Antibody Fv variants against a MoaD/ThiS family protein

A phenylalanine follows two prolines in the C-terminal loop of the target, a MoaD/ThiS family protein from Actinomycetes. This loop, with neighboring helices and strands, forms the site for an antibody Fv. All structures and outcomes here come from evaluating computer-built interfaces, and none is measured.

Target sequence: MKVRFFAGAMEAAGTEETEVVAEGMSAAEVVESLGRGNPRLAEVLRVSSLLADGVRVNDLALDLTGVAQLDVLPPFAGG

Starting Fv: VH: QVQLVQSGAEVKKPGASVKVSCKASGYTFTDYDMNWVRQAPRQGLEWMGMIDPEDGETRYAQKFKDRVTMTRDTSTSTVYMELSSLRSEDTAVYYCARDPDLWMGDFPAYWGQGTLVTVSS VL: DIVMTQTPLSLSVTPGQPASISCRSSESVEDEHWHNQLYWYLHKPGQPPQLLIYLAETQASGVPDRFSGSGSGTDFTLKISRVEAEDVGVYYCMQTLEDPHTFGGGTKVEIK

Modelled complex:
Amino acid sequence: MKVRFFAGAMEAAGTEETEVVAEGMSAAEVVESLGRGNPRLAEVLRVSSLLADGVRVNDLALDLTGVAQLDVLPPFAGG
Amino acid sequence: QVQLVQSGAEVKKPGASVKVSCKASGYTFTDYDMNWVRQAPRQGLEWMGMIDPEDGETRYAQKFKDRVTMTRDTSTSTVYMELSSLRSEDTAVYYCARDPDLWMGDFPAYWGQGTLVTVSS
Amino acid sequence: DIVMTQTPLSLSVTPGQPASISCRSSESVEDEHWHNQLYWYLHKPGQPPQLLIYLAETQASGVPDRFSGSGSGTDFTLKISRVEAEDVGVYYCMQTLEDPHTFGGGTKVEIK
């Protein structure tokens, strides 16, 4: 699964995108995995909205098996 | 550790101008926007505007747009707020306040100690 | 401008009792990414304002767990589960969805 980081999430991650194995994982578990060892990114992820293949993730328990792309949208929209 | 130290209290007459300084330390000065917020006696908080210290771009509340000027000096890590044509209702404590890390939002997070400006005839 | 209306204007609370403060905005403060651009501050006499809650419901670092924020769109609430003597001051909500950033009129909390 490709993970794309936008705005402040991109700065915290140190990259515009990364790859994550999401089979059998919830959105919560993927978020936890992405933030491990990166406290800055963990903080951004805690307040970010997520899109799974362009659809808003309203419940972090959502199973991401088969999702091709996860977008991380931080709260700061530039003003 | 983020620290914002403001200039001392001032007493002004109506029609004068005041320039309040806010010296920043403990972080990269140009990475974060700086807000100015005031509070008149027995009144609420009022946002006046903000400056991006990297390029000096400003956004002013419409109420103050004709009388306020915000500037910065990157060599001293200092922002300034100048308010002209002072009136008695401009008597207030003036605060500088730095925005948080960009991913957290656009809001005053770290505050200076405040500067009392008294306008009296 | 987005008008922020706080109720009540003041609270007199027995120590250890809960307090609840309402903030209503004249327009939704939810951004295009579903975040409420709504913040809570405590202003104690002789001190600068202190951030308590950001994005309507997230506690700022170092803020005690007895402070909680809730709400969305136009209606927001700050709750203090057990008021302590150190909680005395004026509480403000603020929106940053639009310029100018605007504060509520404040809610003064006192100990009875």
């Amino acid at each position: 699964m490709k993970v794309r980081f936008f705005a402040g999430a991109m700065e915290a991650a140190g990259t515009e995108e990364t790859e994550v194995v999401a089979e059998g994982m919830s959105a919560a578990e993927v978020v936890e995995s992405l933030g491990r060892g990166n406290p800055r990114l963990a903080e951004v992820l805690r307040v970010s909205s997520l899109l799974a293949d362009g659809v808003r993730v309203n419940d972090l328990a959502l199973d991401l098996t088969g999702v091709a792309q996860l977008d991380v949208l931080p709260p700061f929209a530039g003003g | 550790q983020v620290q914002l130290v403001q200039s001392g209290a001032e007493v002004k007459k109506p029609g004068a101008s005041v320039k309040v300084s806010c010296k920043a330390s403990g972080y990269t000065f140009t990475d974060y926007d700086m807000n100015w917020v005031r509070q008149a006696p027995r009144q609420g908080l009022e946002w006046m505007g903000m400056i991006d210290p990297e390029d000096g771009e400003t956004r002013y509340a419409q109420k103050f747009k004709d009388r306020v000027t915000m500037t910065r000096d990157t060599s001293t890590s200092t922002v300034y707020m100048e308010l002209s044509s002072l009136r008695s209702e401009d008597t207030a404590v003036y605060y500088c306040a730095r925005d948080p890390d960009l991913w957290m939002g656009d809001f005053p997070a770290y505050w200076g100690q405040g500067t009392l400006v008294t306008v009296s005839s | 401008d987005i008008v922020m209306t706080q109720t009540p204007l003041s609270l007199s609370v027995t120590p250890g009792q809960p307090a609840s403060i309402s903030c209503r905005s004249s327009e939704s403060v939810e951004d295009e990414h579903w975040h409420n651009q709504l913040y809570w501050y405590l202003h104690k006499p002789g001190q600068p304002p202190q951030l308590l809650i950001y994005l309507a419901e997230t506690q700022a670092s170092g803020v005690p767990d007895r402070f909680s924020g809730s709400g969305s769109g136009t209606d927001f609430t700050l709750k203090i589960s057990r008021v302590e003597a150190e909680d005395v001051g004026v509480y403000y909500c603020m929106q940053t969805l639009e310029d100018p950033h605007t504060f509520g009129g404040g809610t003064k909390v006192e100990i009875k």

Numbering is sequential along each chain. Antibody residues are marked heavy or light, and unmarked residues belong to the target. Each candidate is made from, and compared with, the current lead, initially the starting Fv.

The first candidate combines heavy W103L in CDR-H3 with light T58Y in CDR-L2. The tryptophan lies against helical residues G8, R40 and V44, while the threonine grazes R46 and V47. The pair outperforms the start in silico and becomes the current lead. The leucine keeps those contacts and adds A12, the tyrosine rests on V47, and light Y54 gains a hydrogen bond to E43. Closer nonpolar packing at either position could be responsible.

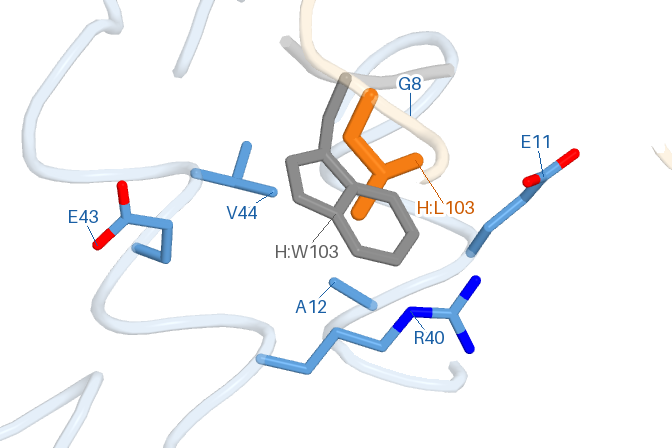
Heavy W103L near G8, A12, R40 and V44, with the old side chain gray, the new one orange and target residues blue. Dashes in these pictures mark polar contacts in a single prediction; only those that persist from model to model count as bonds in the text.

Heavy L103D comes with light H33E in CDR-L1. The leucine touches G8, A12, R40 and V44, and the histidine meets L73 and makes a backbone hydrogen bond to S49. The combination is predicted to be strongly deleterious and is dropped. No reliable pose emerges, though burying a carboxylate at either partly nonpolar spot is plausibly costly.

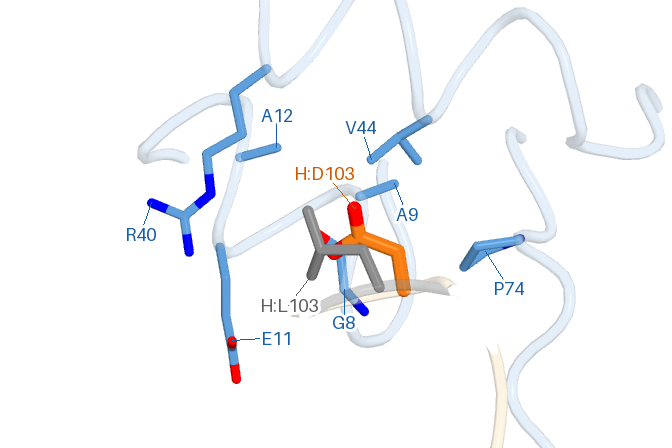
Heavy L103D beside G8, A12, R40 and V44.

Light Y58K puts lysine in place of the ring lying on V47. This substitution is expected to hurt, so tyrosine stays. Lysine still reaches V47, but light Y54 loses hydrogen bonds to E43 and R46, suggesting that the ring helps position its neighbors against the helix.

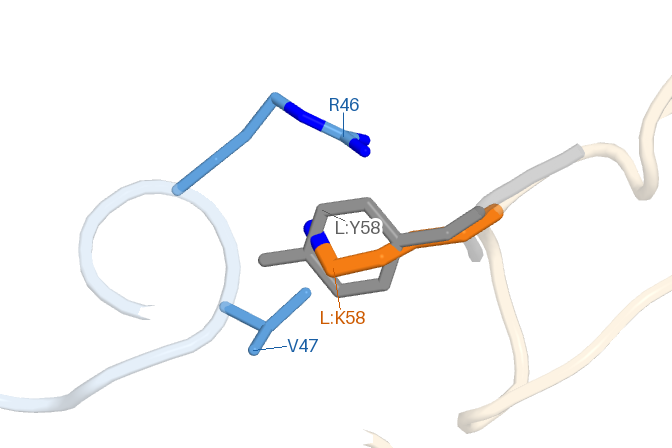
Light Y58K with R46 and V47.

Light D31L replaces a CDR-L1 aspartate that only brushes P75 and F76. The candidate underperforms the current lead in silico by a wide margin and cannot be placed with confidence. Such faint contacts do not explain the result, although the aspartate may support the loop's shape.

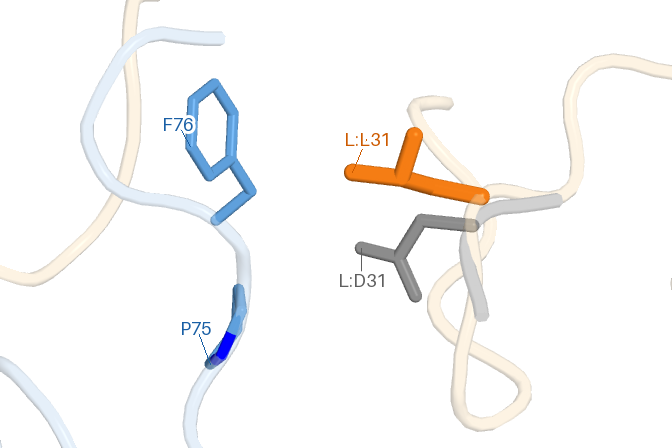
Light D31L next to P75 and F76.

Light H35W enlarges a CDR-L1 histidine that hydrogen bonds to S49 and the V47 backbone while lying against S49, P74 and P75. It is expected to hurt badly and is set aside. The model finds no dependable pose, perhaps because an indole is too large to keep those bonds in this space.

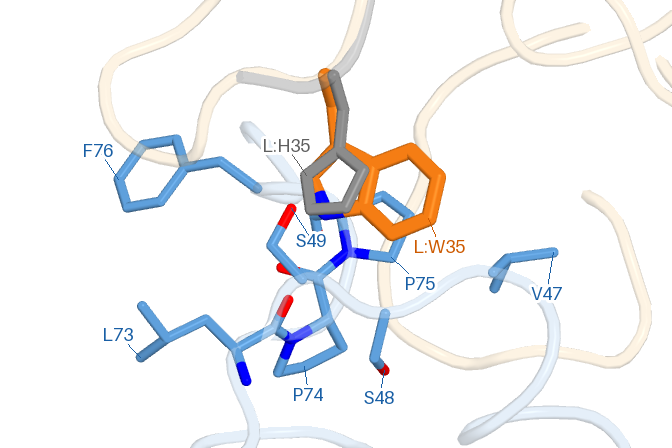
Light H35W, overlaid on the earlier design's pose, among V47, S49, P74 and P75.

Light W34F and light H35N shrink adjacent side chains. The tryptophan covers S49, L51 and R56, and the histidine bonds to V47 and S49. Together the substitutions are predicted to be highly deleterious, and neither is kept. The pose is uncertain. Asparagine may be polar enough yet lack the reach, but its effect cannot be separated from the phenylalanine's.

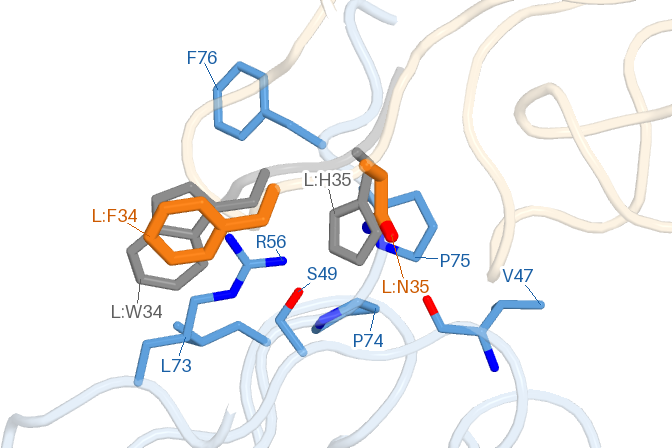
Light H35N and light W34F, overlaid on the earlier design's pose, with V47, S49, R56 and P75.

Light Q37Y changes a CDR-L1 glutamine that, in the current lead, makes only glancing contact with P75 and F76. The substitution is predicted to be beneficial and is carried forward. Tyrosine sits against P75 and hydrogen bonds to the F76 backbone. Heavy L103 gains contact with E11 and heavy M104 with V47, while light Y54 loses its bond to E43. Tyrosine probably suits this loop because it offers both an aromatic face for proline and a polar group for the backbone.

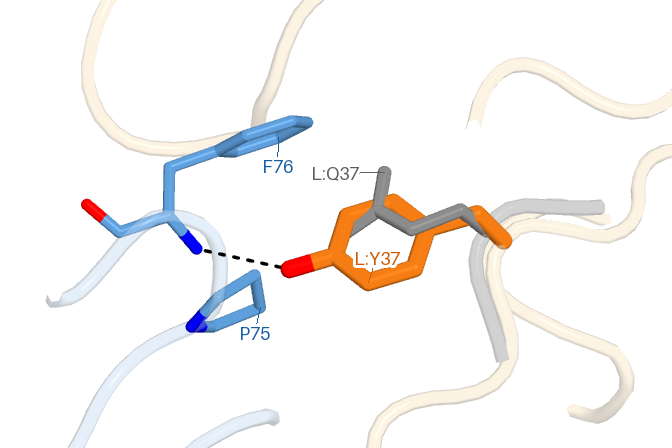
Light Q37Y beside P75 and F76.

Another candidate joins light W34Q to light H35Y. The tryptophan spans S49, L51 and R56, and the histidine, beside both prolines, now bonds to S49 and the backbones of V47 and L73. In silico the pair greatly underperforms, leaving the current lead in place. No trustworthy pose results, and lost aromatic surface or crowding at the histidine's site could each contribute.

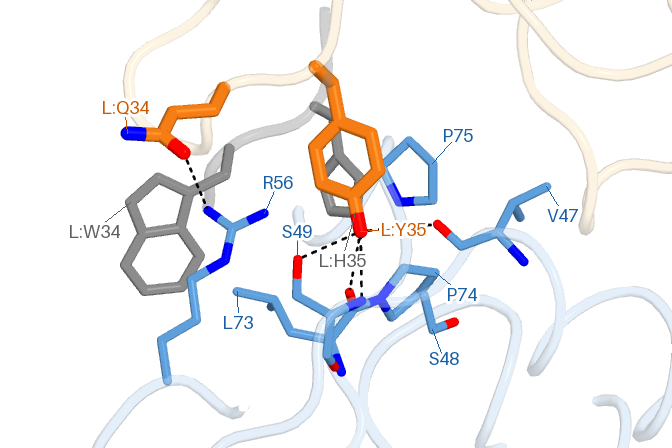
Light H35Y and light W34Q near V47, S49, R56 and L73.

Light H35L swaps that histidine, with its bonds to V47, S49 and L73, for a nonpolar residue of similar size. It is predicted to be severely deleterious and is discarded. Its placement is unresolved, but leucine's side chain cannot hydrogen bond, so filling the space appears insufficient.

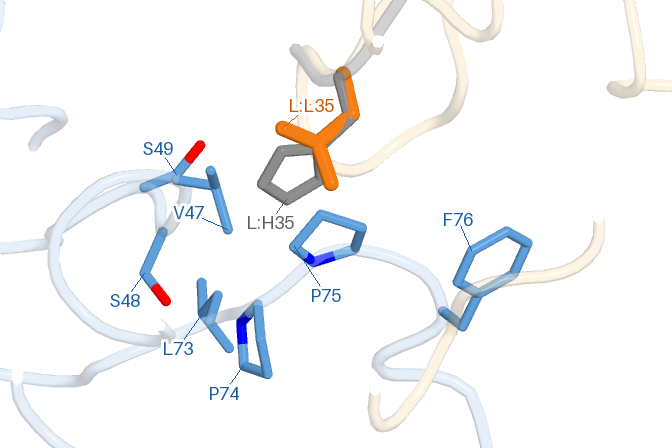
Light H35L, overlaid on the earlier design's pose, with V47, S49 and L73.

Heavy L103G removes the side chain touching G8, E11 and V44, while light Y37Q removes the ring that rests on P75 and bonds to F76. The combination is expected to hurt and is not adopted. Glycine only skims the target, and glutamine keeps the F76 backbone bond without the P75 packing. Heavy M104 picks up V44, but light H35 loses its L73 bond and heavy D101 approaches the like-charged E43. Reduced packing at either position is a likely cause.

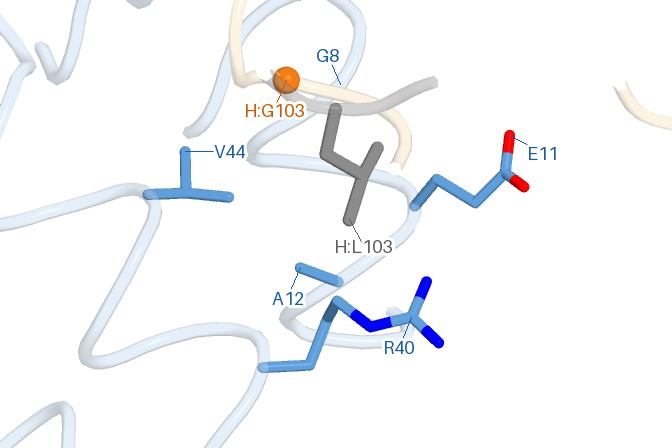
Heavy L103G near G8, E11, A12 and V44.

Light H35V and light Y37M replace the histidine bonded to V47, S49 and L73 and the tyrosine engaging P75 and F76. This candidate underperforms sharply in silico, and the current lead stands. The model cannot settle on a pose, possibly because both side chains give up their hydrogen-bonding groups.

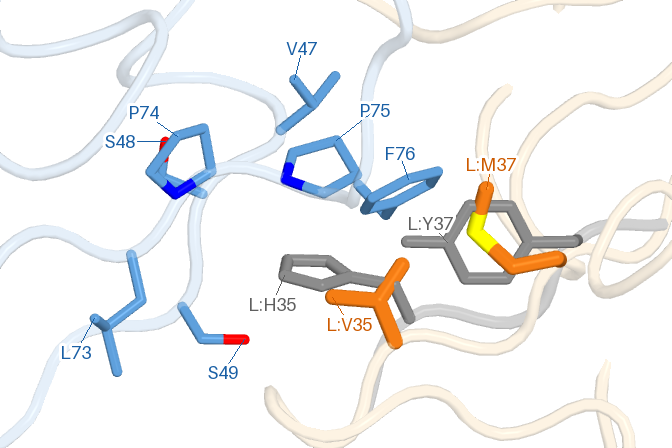
Light H35V and light Y37M with V47, S49, L73, P75 and F76.

Light W34F is next paired with light Y58V. The tryptophan lies across S49, L51 and R56, and the tyrosine touches V47 and now bonds to the R46 backbone. The pair is predicted to be deleterious and is left behind. Phenylalanine retains only R56, and valine hardly reaches V47. Heavy L103 loses E11 and heavy M104 loses V47, though heavy D106 and light H35 gain contacts. The smaller side chains probably cover too little, with neither singled out.

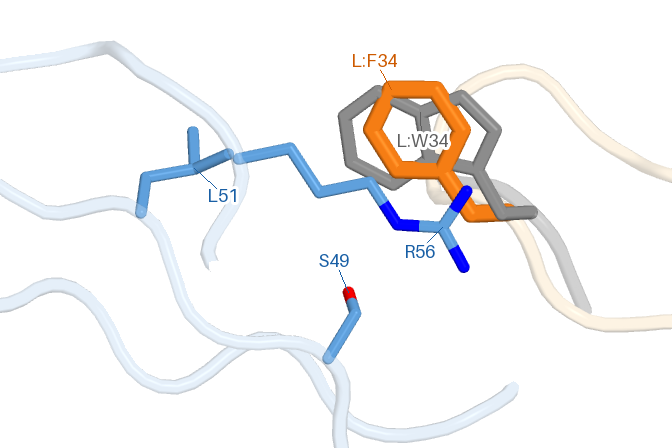
Light W34F beside S49, L51 and R56.

Heavy G105L adds a side chain where a CDR-H3 glycine just grazes F76. It is expected to help, and this candidate becomes the current lead. Leucine nestles against P75 and F76, while heavy M104 shifts from V47 to G8. The gain likely comes from burying more of the nonpolar proline and phenylalanine surface.

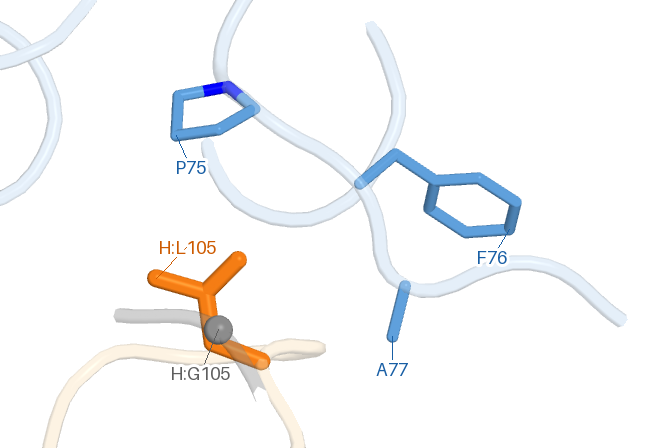
Heavy G105L with P75, F76 and A77.

Light H35V, on its own, replaces a histidine that here bonds to S49 and the L73 backbone and leans on P74 and P75. The predicted effect is strongly deleterious, so histidine remains. No credible pose is found, and valine presumably supplies neither the reach nor the polarity.

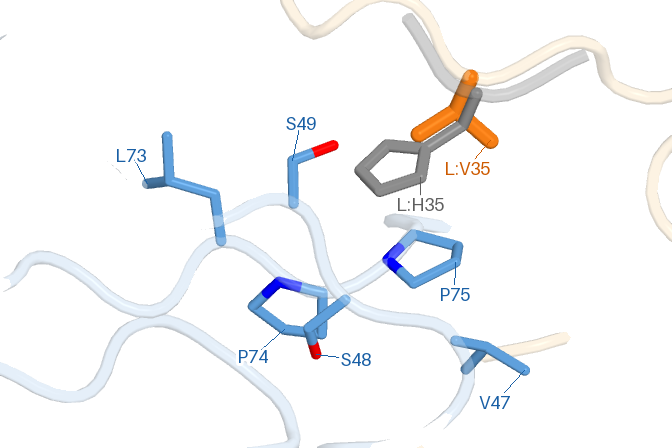
Light H35V among S49, L73, P74 and P75.

Light W34Y alters the tryptophan over S49, L51 and R56, and light L55F alters a CDR-L2 leucine touching V47 and P75. Together they are expected to hurt greatly, and both are rejected. Tyrosine holds only R56 and phenylalanine only P75, while heavy M104 loses G8 and light Y37 loses its packing against F76. Either the smaller ring or the bulkier replacement for leucine could unsettle the fit.

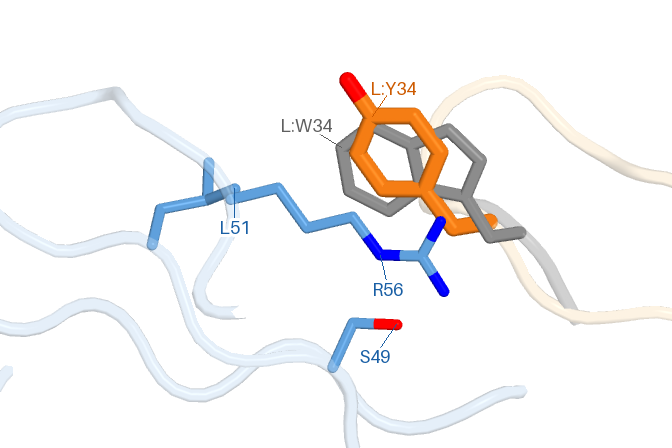
Light W34Y near S49, L51 and R56.

Heavy L105Y puts an aromatic ring where leucine meets P75 and F76. It underperforms in silico, and leucine is retained. Tyrosine contacts V47 and P75 but leaves F76, and light H35 gains a bond to the S49 backbone. Covering F76 seems worth more than these additions.

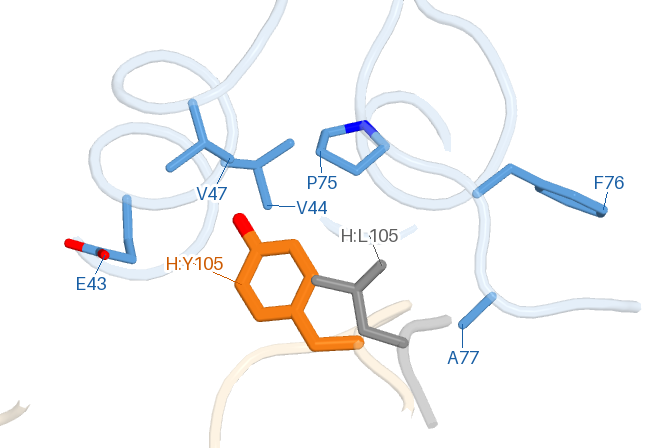
Heavy L105Y with V47, P75 and F76.

Heavy L103R and light W34G replace the leucine on G8, E11 and A12 and the tryptophan on S49, L51 and R56. The pair is predicted to be very deleterious and is not kept. Without a reliable pose, a long charged side chain against the helix and loss of the indole are both possible explanations.

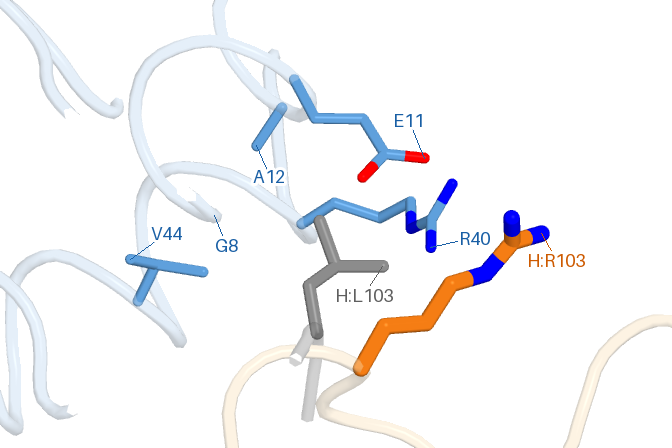
Heavy L103R, overlaid on the earlier design's pose, near G8, E11, A12 and R40.

The best design overall carries heavy W103L, heavy G105L, light Q37Y and light T58Y. It far outperforms the start in silico, and its interface is predicted with moderate confidence.

Final Fv: VH: QVQLVQSGAEVKKPGASVKVSCKASGYTFTDYDMNWVRQAPRQGLEWMGMIDPEDGETRYAQKFKDRVTMTRDTSTSTVYMELSSLRSEDTAVYYCARDPDLLMLDFPAYWGQGTLVTVSS VL: DIVMTQTPLSLSVTPGQPASISCRSSESVEDEHWHNYLYWYLHKPGQPPQLLIYLAEYQASGVPDRFSGSGSGTDFTLKISRVEAEDVGVYYCMQTLEDPHTFGGGTKVEIK

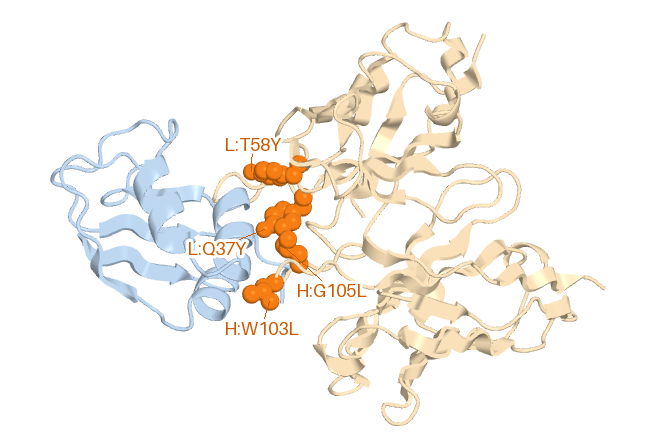
The final complex, with the target pale blue, the Fv pale orange and side chains that differ from the start as orange spheres.

The predictions favor a binder that covers P74, P75 and F76 while hydrogen bonding to the adjoining strands and loop backbone. Histidine at light 35 is the clearest preference, bonding to S49 and L73 beside the prolines, where tryptophan, leucine and valine each do far worse on their own. Tyrosine at light 37 and leucine at heavy 105 cover P75 and F76, and heavy M104 adds packing and a backbone bond to A77. Tyrosine is preferred to lysine at light 58, over V47, and aspartate to leucine at light 31 despite its slight contact.

On evidence from paired substitutions only, the predictions also favor leucine at heavy 103 against the G8 helix, tryptophan at light 34 across S49, L51 and R56, and leucine at light 55 by V47 and P75. With the same caution, they argue against charge or glycine at heavy 103 and smaller residues at light 34. More directly, they disfavor tyrosine at heavy 105 and bulky or nonpolar replacements for light H35.